# Designing a nanobody against HypA

A phenylalanine flanked by two others on a loop is the most distinctive residue of this site on HypA, a hydrogenase maturation factor from Chlorobiales. The site also takes in an N-terminal helix, a short strand and other loops. Nothing here comes from an assay: structures and binding outcomes alike are computed.

Target sequence: MSIAMSIVEIVTAKANEEHAEKINMIEIEIGSLAGVQREALEFCMESACKGTLADSAAVTIHELAALARCEECGYEFQPDFFFSRCSECGGFRVKIVQGKELKIRSINID

Starting nanobody: QVQLVESGGGLVQTGDSLRLSCAASGRDFYIVMMGWFRQAPGKERELVAAIQWSGGRTYYADFAKGRFTISRDNAKNMLYLRMSSLKPEDTAVYYCAAPAYDLAEIDEDAGEYWGQGTQVTVSS

Predicted starting complex, target first:
Amino acid sequence: MSIAMSIVEIVTAKANEEHAEKINMIEIEIGSLAGVQREALEFCMESACKGTLADSAAVTIHELAALARCEECGYEFQPDFFFSRCSECGGFRVKIVQGKELKIRSINID
Amino acid sequence: QVQLVESGGGLVQTGDSLRLSCAASGRDFYIVMMGWFRQAPGKERELVAAIQWSGGRTYYADFAKGRFTISRDNAKNMLYLRMSSLKPEDTAVYYCAAPAYDLAEIDEDAGEYWGQGTQVTVSS
Repeated sequence: MSIAMSIVEIVTAKANEEHAEKINMIEIEIGSLAGVQREALEFCMESACKGTLADSAAVTIHELAALARCEECGYEFQPDFFFSRCSECGGFRVKIVQGKELKIRSINID
Repeated sequence: QVQLVESGGGLVQTGDSLRLSCAASGRDFYIVMMGWFRQAPGKERELVAAIQWSGGRTYYADFAKGRFTISRDNAKNMLYLRMSSLKPEDTAVYYCAAPAYDLAEIDEDAGEYWGQGTQVTVSS
């Protein structure tokens, strides 16, 4: 099941719970480590929304840069993949504090 | 909801080759990348190699460069590690790992999923 199809299923279910007639806007957050290109997701969302409550919805996608902190030395850096080592000390204990997001931030409904 | 199962480990001799496999299964998941890690007795778990699931970009630990090859089959959700020129110091439990998203609940950060490991023992 594609990411776009899953988003539309979730927002449609939420809109139906609120007894909405239409979804006007879908706001999405993606972290740079998620491996999702914004333009590709925008294109897929257009197709996925057709024939649904979100058929004419405006889709906004926010990209978040990756940020990691080394738990050994405290250095903060931008990781280029999930399993990155600390760029300062080479340590393995690294916490990714931002960049793993794949979230529906908000929707606007009628 | 991703389940990872490793296979292909065993006892081999120095200089031998071995191919490890990892099968990813489950429903409604999106794999970002997969990697192989290893842990020898009394040592910390360390990265061996990783591969981006979509673009196929690879990453190797220094000790693996030139001897190990990571690959994947996206259609079968399979990850592989071909290990050649094996040495006694390669003896370890090898783990498959994947950051992945649960597509049924697109409201969370990626989860980190691990297999149970497969033993590789390299004798002199």

Numbering runs sequentially along each chain, without an antibody scheme. Substitutions are always in the binder, and each mutant is built from and compared with the incumbent, the best design so far.

## CDR3 along the target's strand and helix

What would you anticipate from Val32Thr/Tyr101Phe/Ala104Gly?

Result: A predicted decline in binding. Binder Thr32 trades packing against target Ala34 and Phe82 for a hydrogen bond to the Ala34 backbone. Binder Phe101 keeps the ring contacts but lacks the hydroxyl, and the bond to the target's Lys100 backbone disappears. Position 104 stays peripheral. Either lost interaction could contribute.

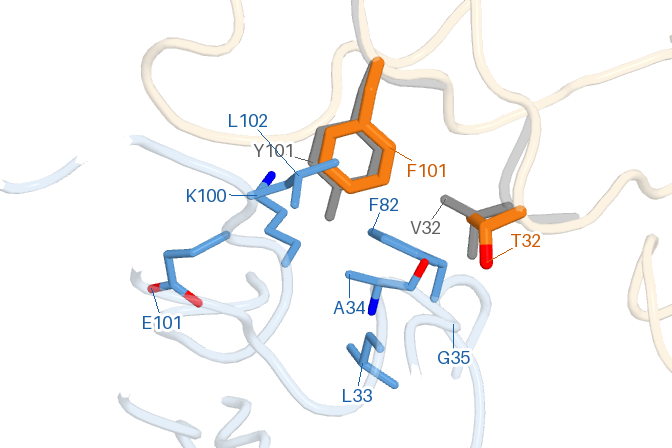
Tyr101Phe and Val32Thr near target Ala34, Phe82, Lys100 and Leu102, with old side chains gray, new ones orange and target residues blue. Dashes in these pictures mark polar contacts in a single prediction; a bond that most other predictions lack is treated as absent in the text.

Where does Pro99Leu/Tyr101Leu stand relative to the incumbent?

Result: Far behind in predicted binding. Binder Pro99 rests against target Phe82 and Phe83, and binder Tyr101 against target Ala34, Lys100 and Leu102. The mutant cannot be placed reliably, so its contacts offer no explanation.

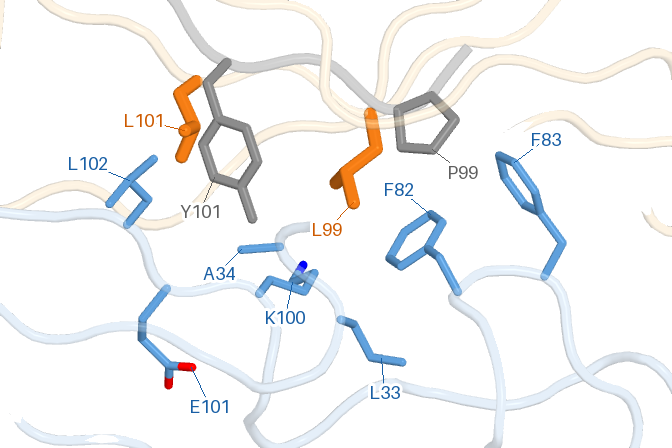
Tyr101Leu and Pro99Leu near target Ala34, Phe82, Phe83 and Leu102.

Is Ala97Trp/Leu103Thr/Asp107Tyr an upgrade?

Result: No, it is a predicted downgrade. Binder Trp97 reaches target Phe82 and Phe83, Tyr107 reaches target Ile10 and Ile104, and Thr103 stays marginal. However, binder Met33 and Pro99 lose target Phe83, suggesting that the added bulk displaces existing contacts.

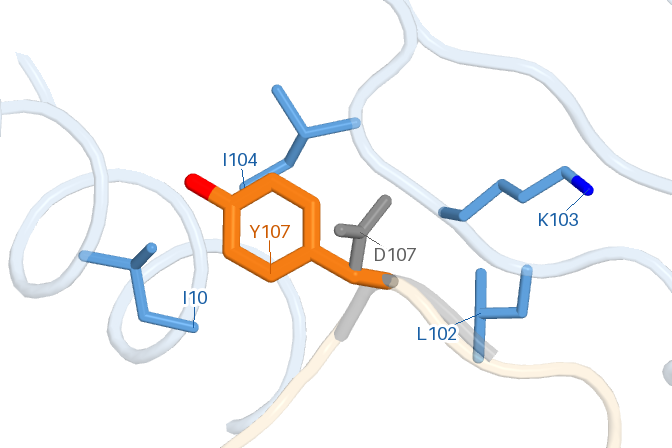
Asp107Tyr near target Ile10, Leu102, Lys103 and Ile104.

How would you rate Gly55Ser/Ile106Leu?

Result: Beneficial, by prediction, and this becomes the incumbent. Binder Leu106 keeps target Ile7, Ile10 and Leu102, gives up Ser6, and gains both packing and a backbone-to-backbone hydrogen bond with Ile104. Branching farther from the backbone may help it settle between helix and strand. Position 55 has no lasting contact either way, though its effect is not separated.

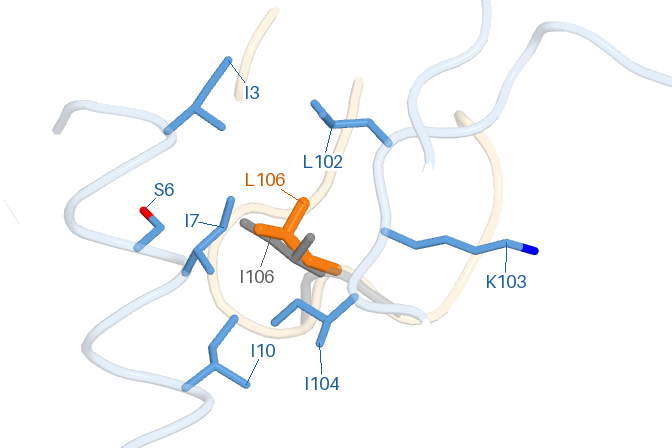
Ile106Leu among target Ser6, Ile7, Ile10, Leu102 and Ile104.

## The phenylalanine loop and the middle of CDR3

What would you anticipate from Met33Glu in CDR1?

Result: A predicted improvement, and it is carried forward. Like methionine, binder Glu33 lies against target Phe81, Phe82 and Phe83, but it adds hydrogen bonds to the backbone of the last two. Binder Gln52 also gains a bond to the target's Asp80 backbone. This greasy-looking loop apparently offers backbone amides that a carboxylate can satisfy.

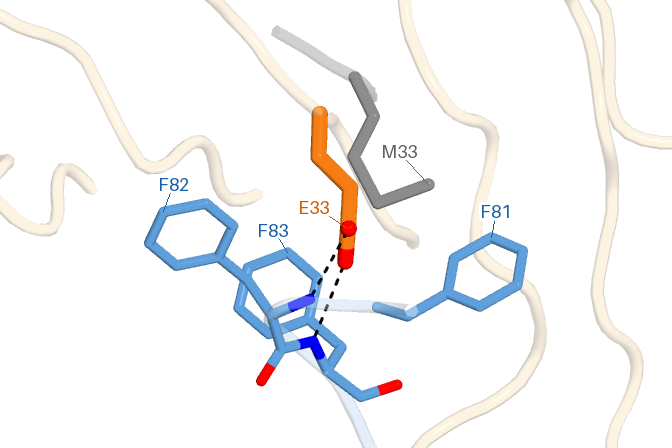
Met33Glu beside target Phe81, Phe82 and Phe83.

Where does Ile51Leu/Tyr101Ser/Ala104Pro stand?

Result: Far behind, as modelled. Binder Ser101 holds none of tyrosine's contacts, and Leu51 loses a faint touch on target Phe81. Binder Pro104 reaches target Ile7, but Leu106 loses target Ile10 and its bond to Ile104. The missing ring is a likely cause, and proline may also distort CDR3.

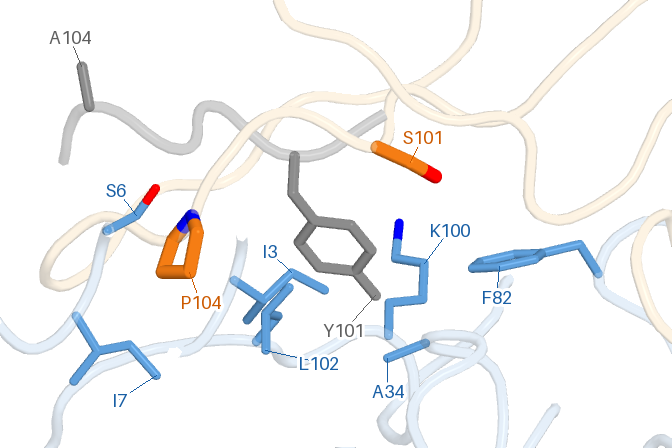
Tyr101Ser and Ala104Pro near target Ile7, Ala34, Lys100 and Leu102.

Is Tyr101Phe/Leu106Ile an upgrade?

Result: No, predicted binding falls. Binder Phe101 loses the bond to target Lys100, while Ile106 shifts toward the helix and lets go of target Ile104. A new bond from binder Asp107 to that residue's backbone apparently does not compensate.

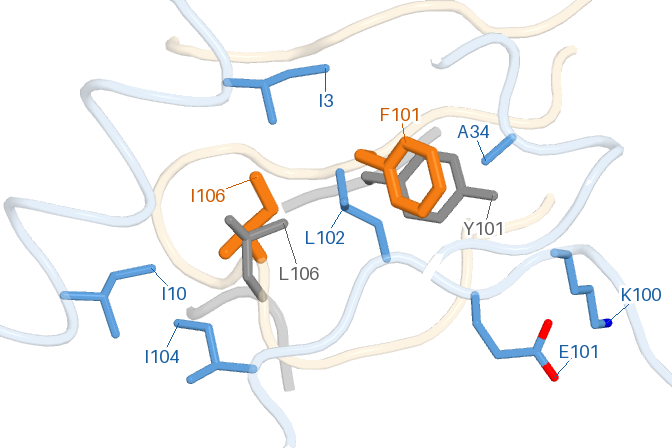
Leu106Ile and Tyr101Phe near target Ile10, Lys100, Leu102 and Ile104.

How would you rate Leu103Gln?

Result: Neutral, most likely, for predicted binding, so leucine stays. Binder Leu103 only grazes the helix, whereas glutamine meets target Ile3 and Ser6 and hydrogen-bonds to Ser6 and the Met1 backbone. Bonds at this edge may merely replace bonds to water.

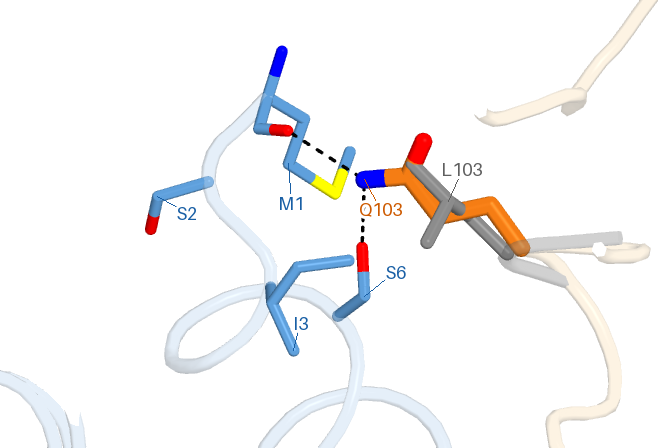
Leu103Gln near target Met1, Ile3 and Ser6.

## CDR2 and the charged contacts

What would you anticipate from Gln52Trp/Thr58Ile/Glu105Tyr?

Result: A predicted decline. Binder Trp52 keeps target Phe81 and reaches Leu33, but drops the bond to the Asp80 backbone. Positions 58 and 105 remain marginal. Binder Ala50 loses its packing and Asp62 its salt bridge to target Arg85, so the larger side chains may unsettle this flank.

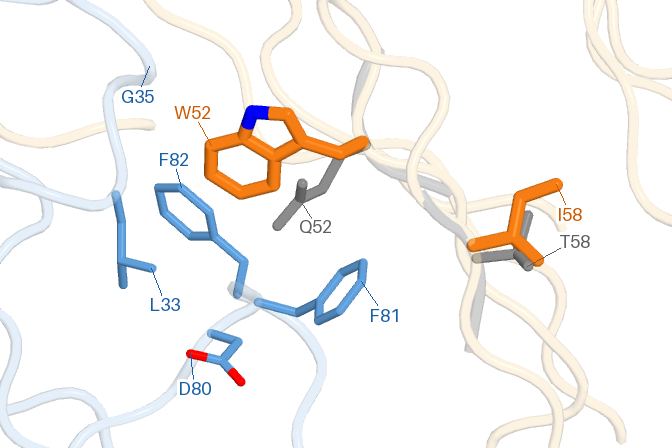
Gln52Trp and Thr58Ile near target Leu33, Asp80 and Phe81.

Where does Arg57Lys/Tyr101Asn stand?

Result: Far behind in predicted binding. Binder Lys57 preserves arginine's salt bridge to target Asp80 and its contact with Phe81. Binder Asn101 retains only target Leu102, and the backbone bonds to target Lys100 from positions 101 and 110 vanish. That points to the loss of tyrosine.

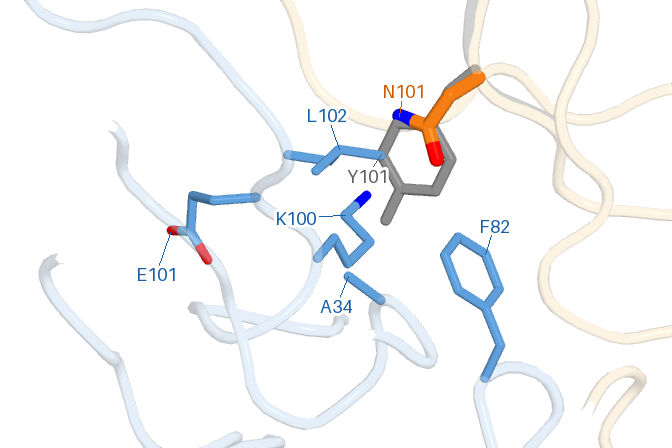
Tyr101Asn near target Ala34, Lys100 and Leu102.

Is Glu108Tyr an upgrade?

Result: No, it is a predicted downgrade. Either side chain only skims target Leu102 and Lys103, but neighboring binder Asp109 loses its salt bridge to Lys103. The effect seems indirect, perhaps through loop shape or reduced negative charge.

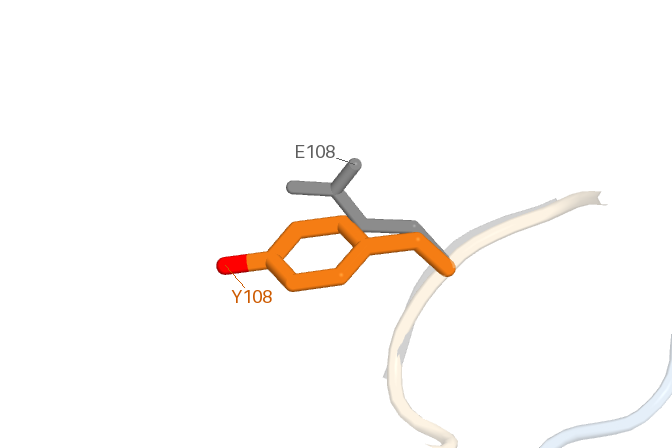
Glu108Tyr, with no target residue close enough to be drawn.

How would you rate Arg57Tyr?

Result: Neutral, by prediction, so arginine stays. Binder Tyr57 keeps target Phe81 but forfeits the Asp80 salt bridge, and binder Gln52 loses its bond to Asp80. Binder Tyr59 gains a bond to the target's Phe83 backbone, which may offset these losses.

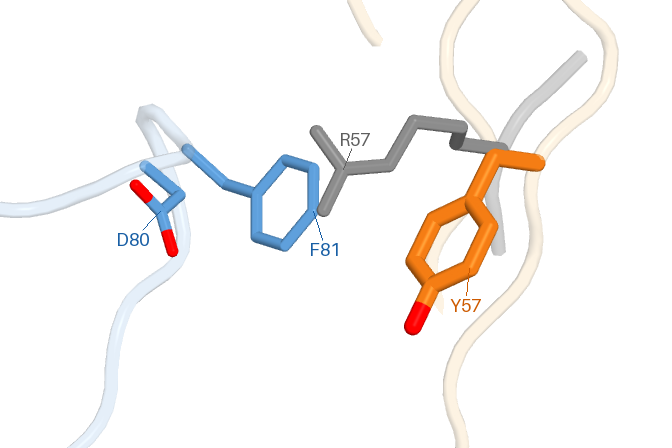
Arg57Tyr beside target Asp80 and Phe81.

What would you anticipate from Glu33Gly/Gln52Glu?

Result: A decline in modelled binding. Binder Gly33 surrenders glutamate's packing and hydrogen bonds along the phenylalanine loop. Binder Glu52 still meets target Phe81 but loses the Asp80 backbone bond, and brings negative charge near that aspartate. Both changes plausibly cost something.

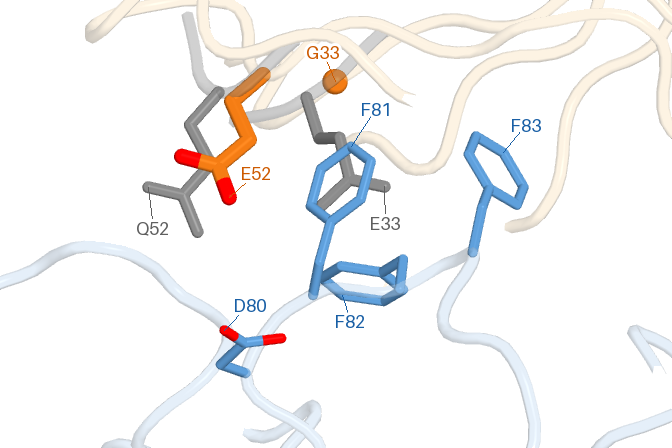
Glu33Gly and Gln52Glu near target Asp80, Phe81, Phe82 and Phe83.

## Where CDR1 and CDR3 meet the target

Where does Tyr101Phe/Leu103Val stand?

Result: Behind the incumbent, as predicted by the model. Binder Val103 is as peripheral as leucine. Binder Phe101 keeps its packing but again lacks the bond to target Lys100, and binder Tyr30 loses its bond to target Ala34. The recurring pattern implicates the hydroxyl, although Tyr101Phe is never tested alone.

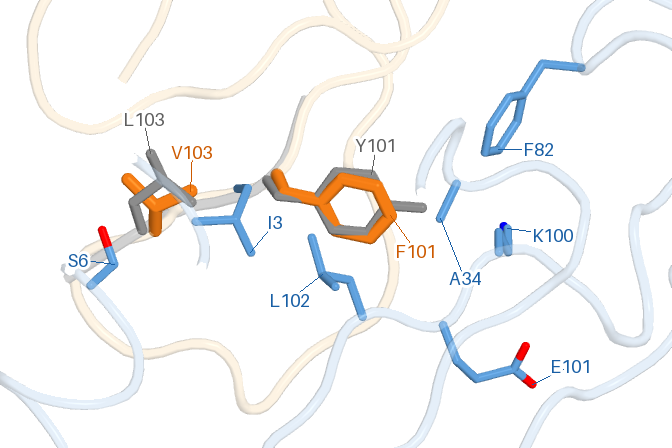
Tyr101Phe and Leu103Val near target Ser6, Ala34, Lys100 and Leu102.

Is Glu33Gln/Leu106Asn an upgrade?

Result: No, it is a large predicted downgrade. Binder Gln33 keeps its packing and the bond to target Phe83, but loses the one to Phe82. Binder Asn106 retains only target Ile10, and the salt bridge from binder Asp109 breaks. A polar amide probably suits this hydrophobic patch poorly.

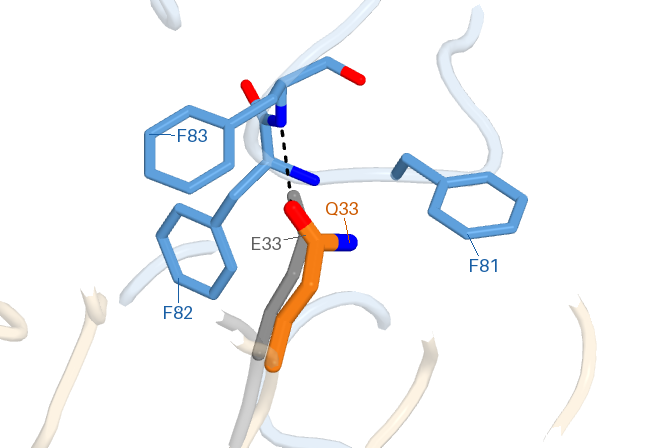
Glu33Gln beside target Phe81, Phe82 and Phe83.

How would you rate Val32Thr/Tyr59Phe/Ala110Pro?

Result: Beneficial in the prediction, and all three are carried forward. This time binder Thr32 bonds to the target's Ala34 backbone while keeping valine's packing against Ala34 and Phe82. Binder Phe59 holds target Phe81 but releases Arg85. Binder Pro110 keeps target Phe82 and exchanges a backbone bond to Lys100 for packing, perhaps stiffening CDR3. No single substitution can claim the gain.

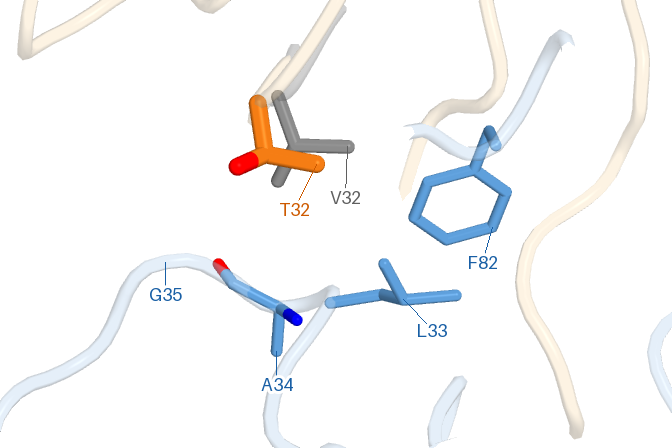
Val32Thr near target Leu33, Ala34, Gly35 and Phe82.

What would you anticipate from Arg57Gln/Leu106Lys?

Result: A steep predicted decline. Binder Gln57 loses the salt bridge to target Asp80, though tyrosine did so without a net penalty. Binder Lys106 abandons target Leu102 and Ile104 and puts positive charge near target Lys14, making it the likelier culprit.

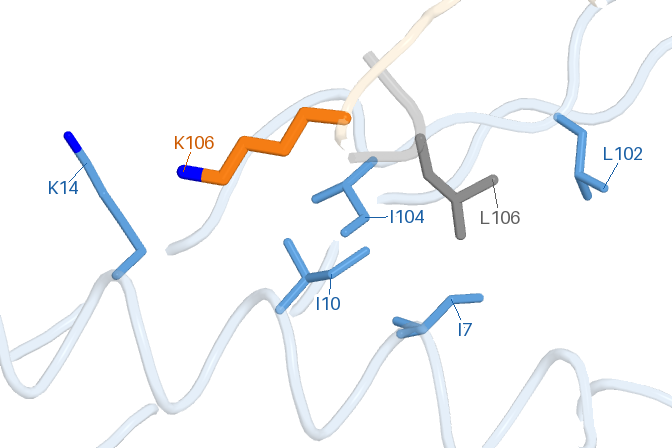
Leu106Lys among target Ile10, Lys14, Leu102 and Ile104.

Where does Ala97Met stand?

Result: Behind in predicted binding. Alanine and methionine both touch target Phe83, so the contacts do not explain the drop. Together with the tryptophan mutant, it suggests limited room at the base of CDR3.

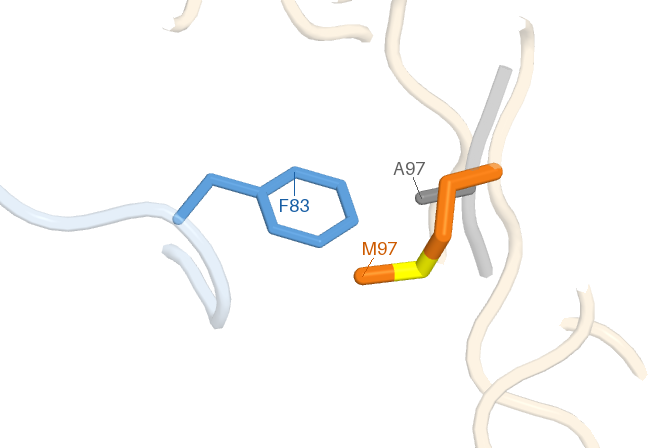
Ala97Met beside target Phe83.

Is Glu33Asp/Glu105Leu/Leu106Asn an upgrade?

Result: No, predicted binding falls sharply. The shorter binder Asp33 holds only target Phe82. Binder Leu105 reaches target Ile104, but Asn106 leaves the hydrophobic patch, and binder Thr32 and Tyr101 lose their bonds to the target backbone. Both ends of the interface appear to loosen.

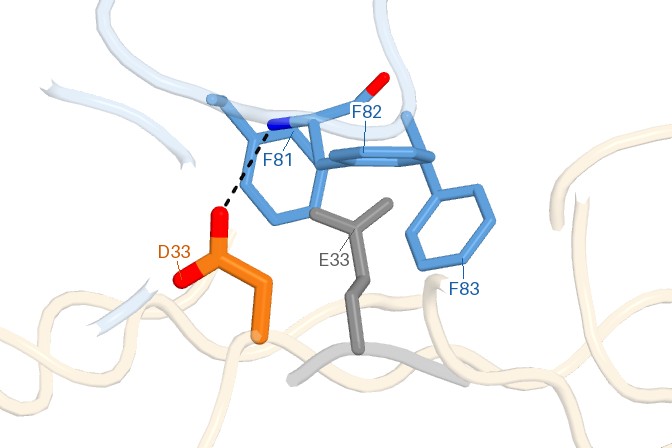
Glu33Asp beside target Phe81, Phe82 and Phe83.

## What the target wants

The best design carries Val32Thr/Met33Glu/Gly55Ser/Tyr59Phe/Ile106Leu/Ala110Pro. Its modelled interface is confident, and its predicted binding is far better than that of the start.

Final sequence: QVQLVESGGGLVQTGDSLRLSCAASGRDFYITEMGWFRQAPGKERELVAAIQWSSGRTFYADFAKGRFTISRDNAKNMLYLRMSSLKPEDTAVYYCAAPAYDLAELDEDPGEYWGQGTQVTVSS

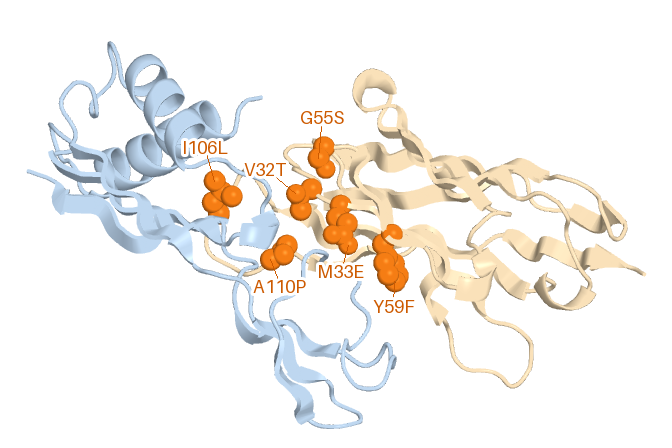
The final complex, with the target pale blue, the binder pale orange and side chains that differ from the start as orange spheres.

At the target's Phe81 to Phe83 loop, the predictions favor binder Glu33, long enough to lie along the rings and bond to their backbone. Binder Phe37, Leu47, Ala50, Phe59, Pro99 and Pro110 surround it with nonpolar contacts, and position 97 does best small. Binder Gln52 and Arg57 engage target Asp80, though tyrosine serves about equally at 57.

Around target Ala34, the favored design uses binder Tyr30 and Thr32 to combine packing with backbone hydrogen bonds. Position 101 appears to need tyrosine, with its ring against target Ala34 and Leu102 and its hydroxyl available to the Lys100 backbone. Between target Ile10, Leu102 and Ile104, the predictions favor leucine at binder 106, with Glu108 retained and Asp109 paired to target Lys103.

They disfavor polar or charged residues at 106, short side chains at 33, replacing Tyr101, and bulk at 97. Extra contacts at the rim, as at 103, bring no predicted gain on their own.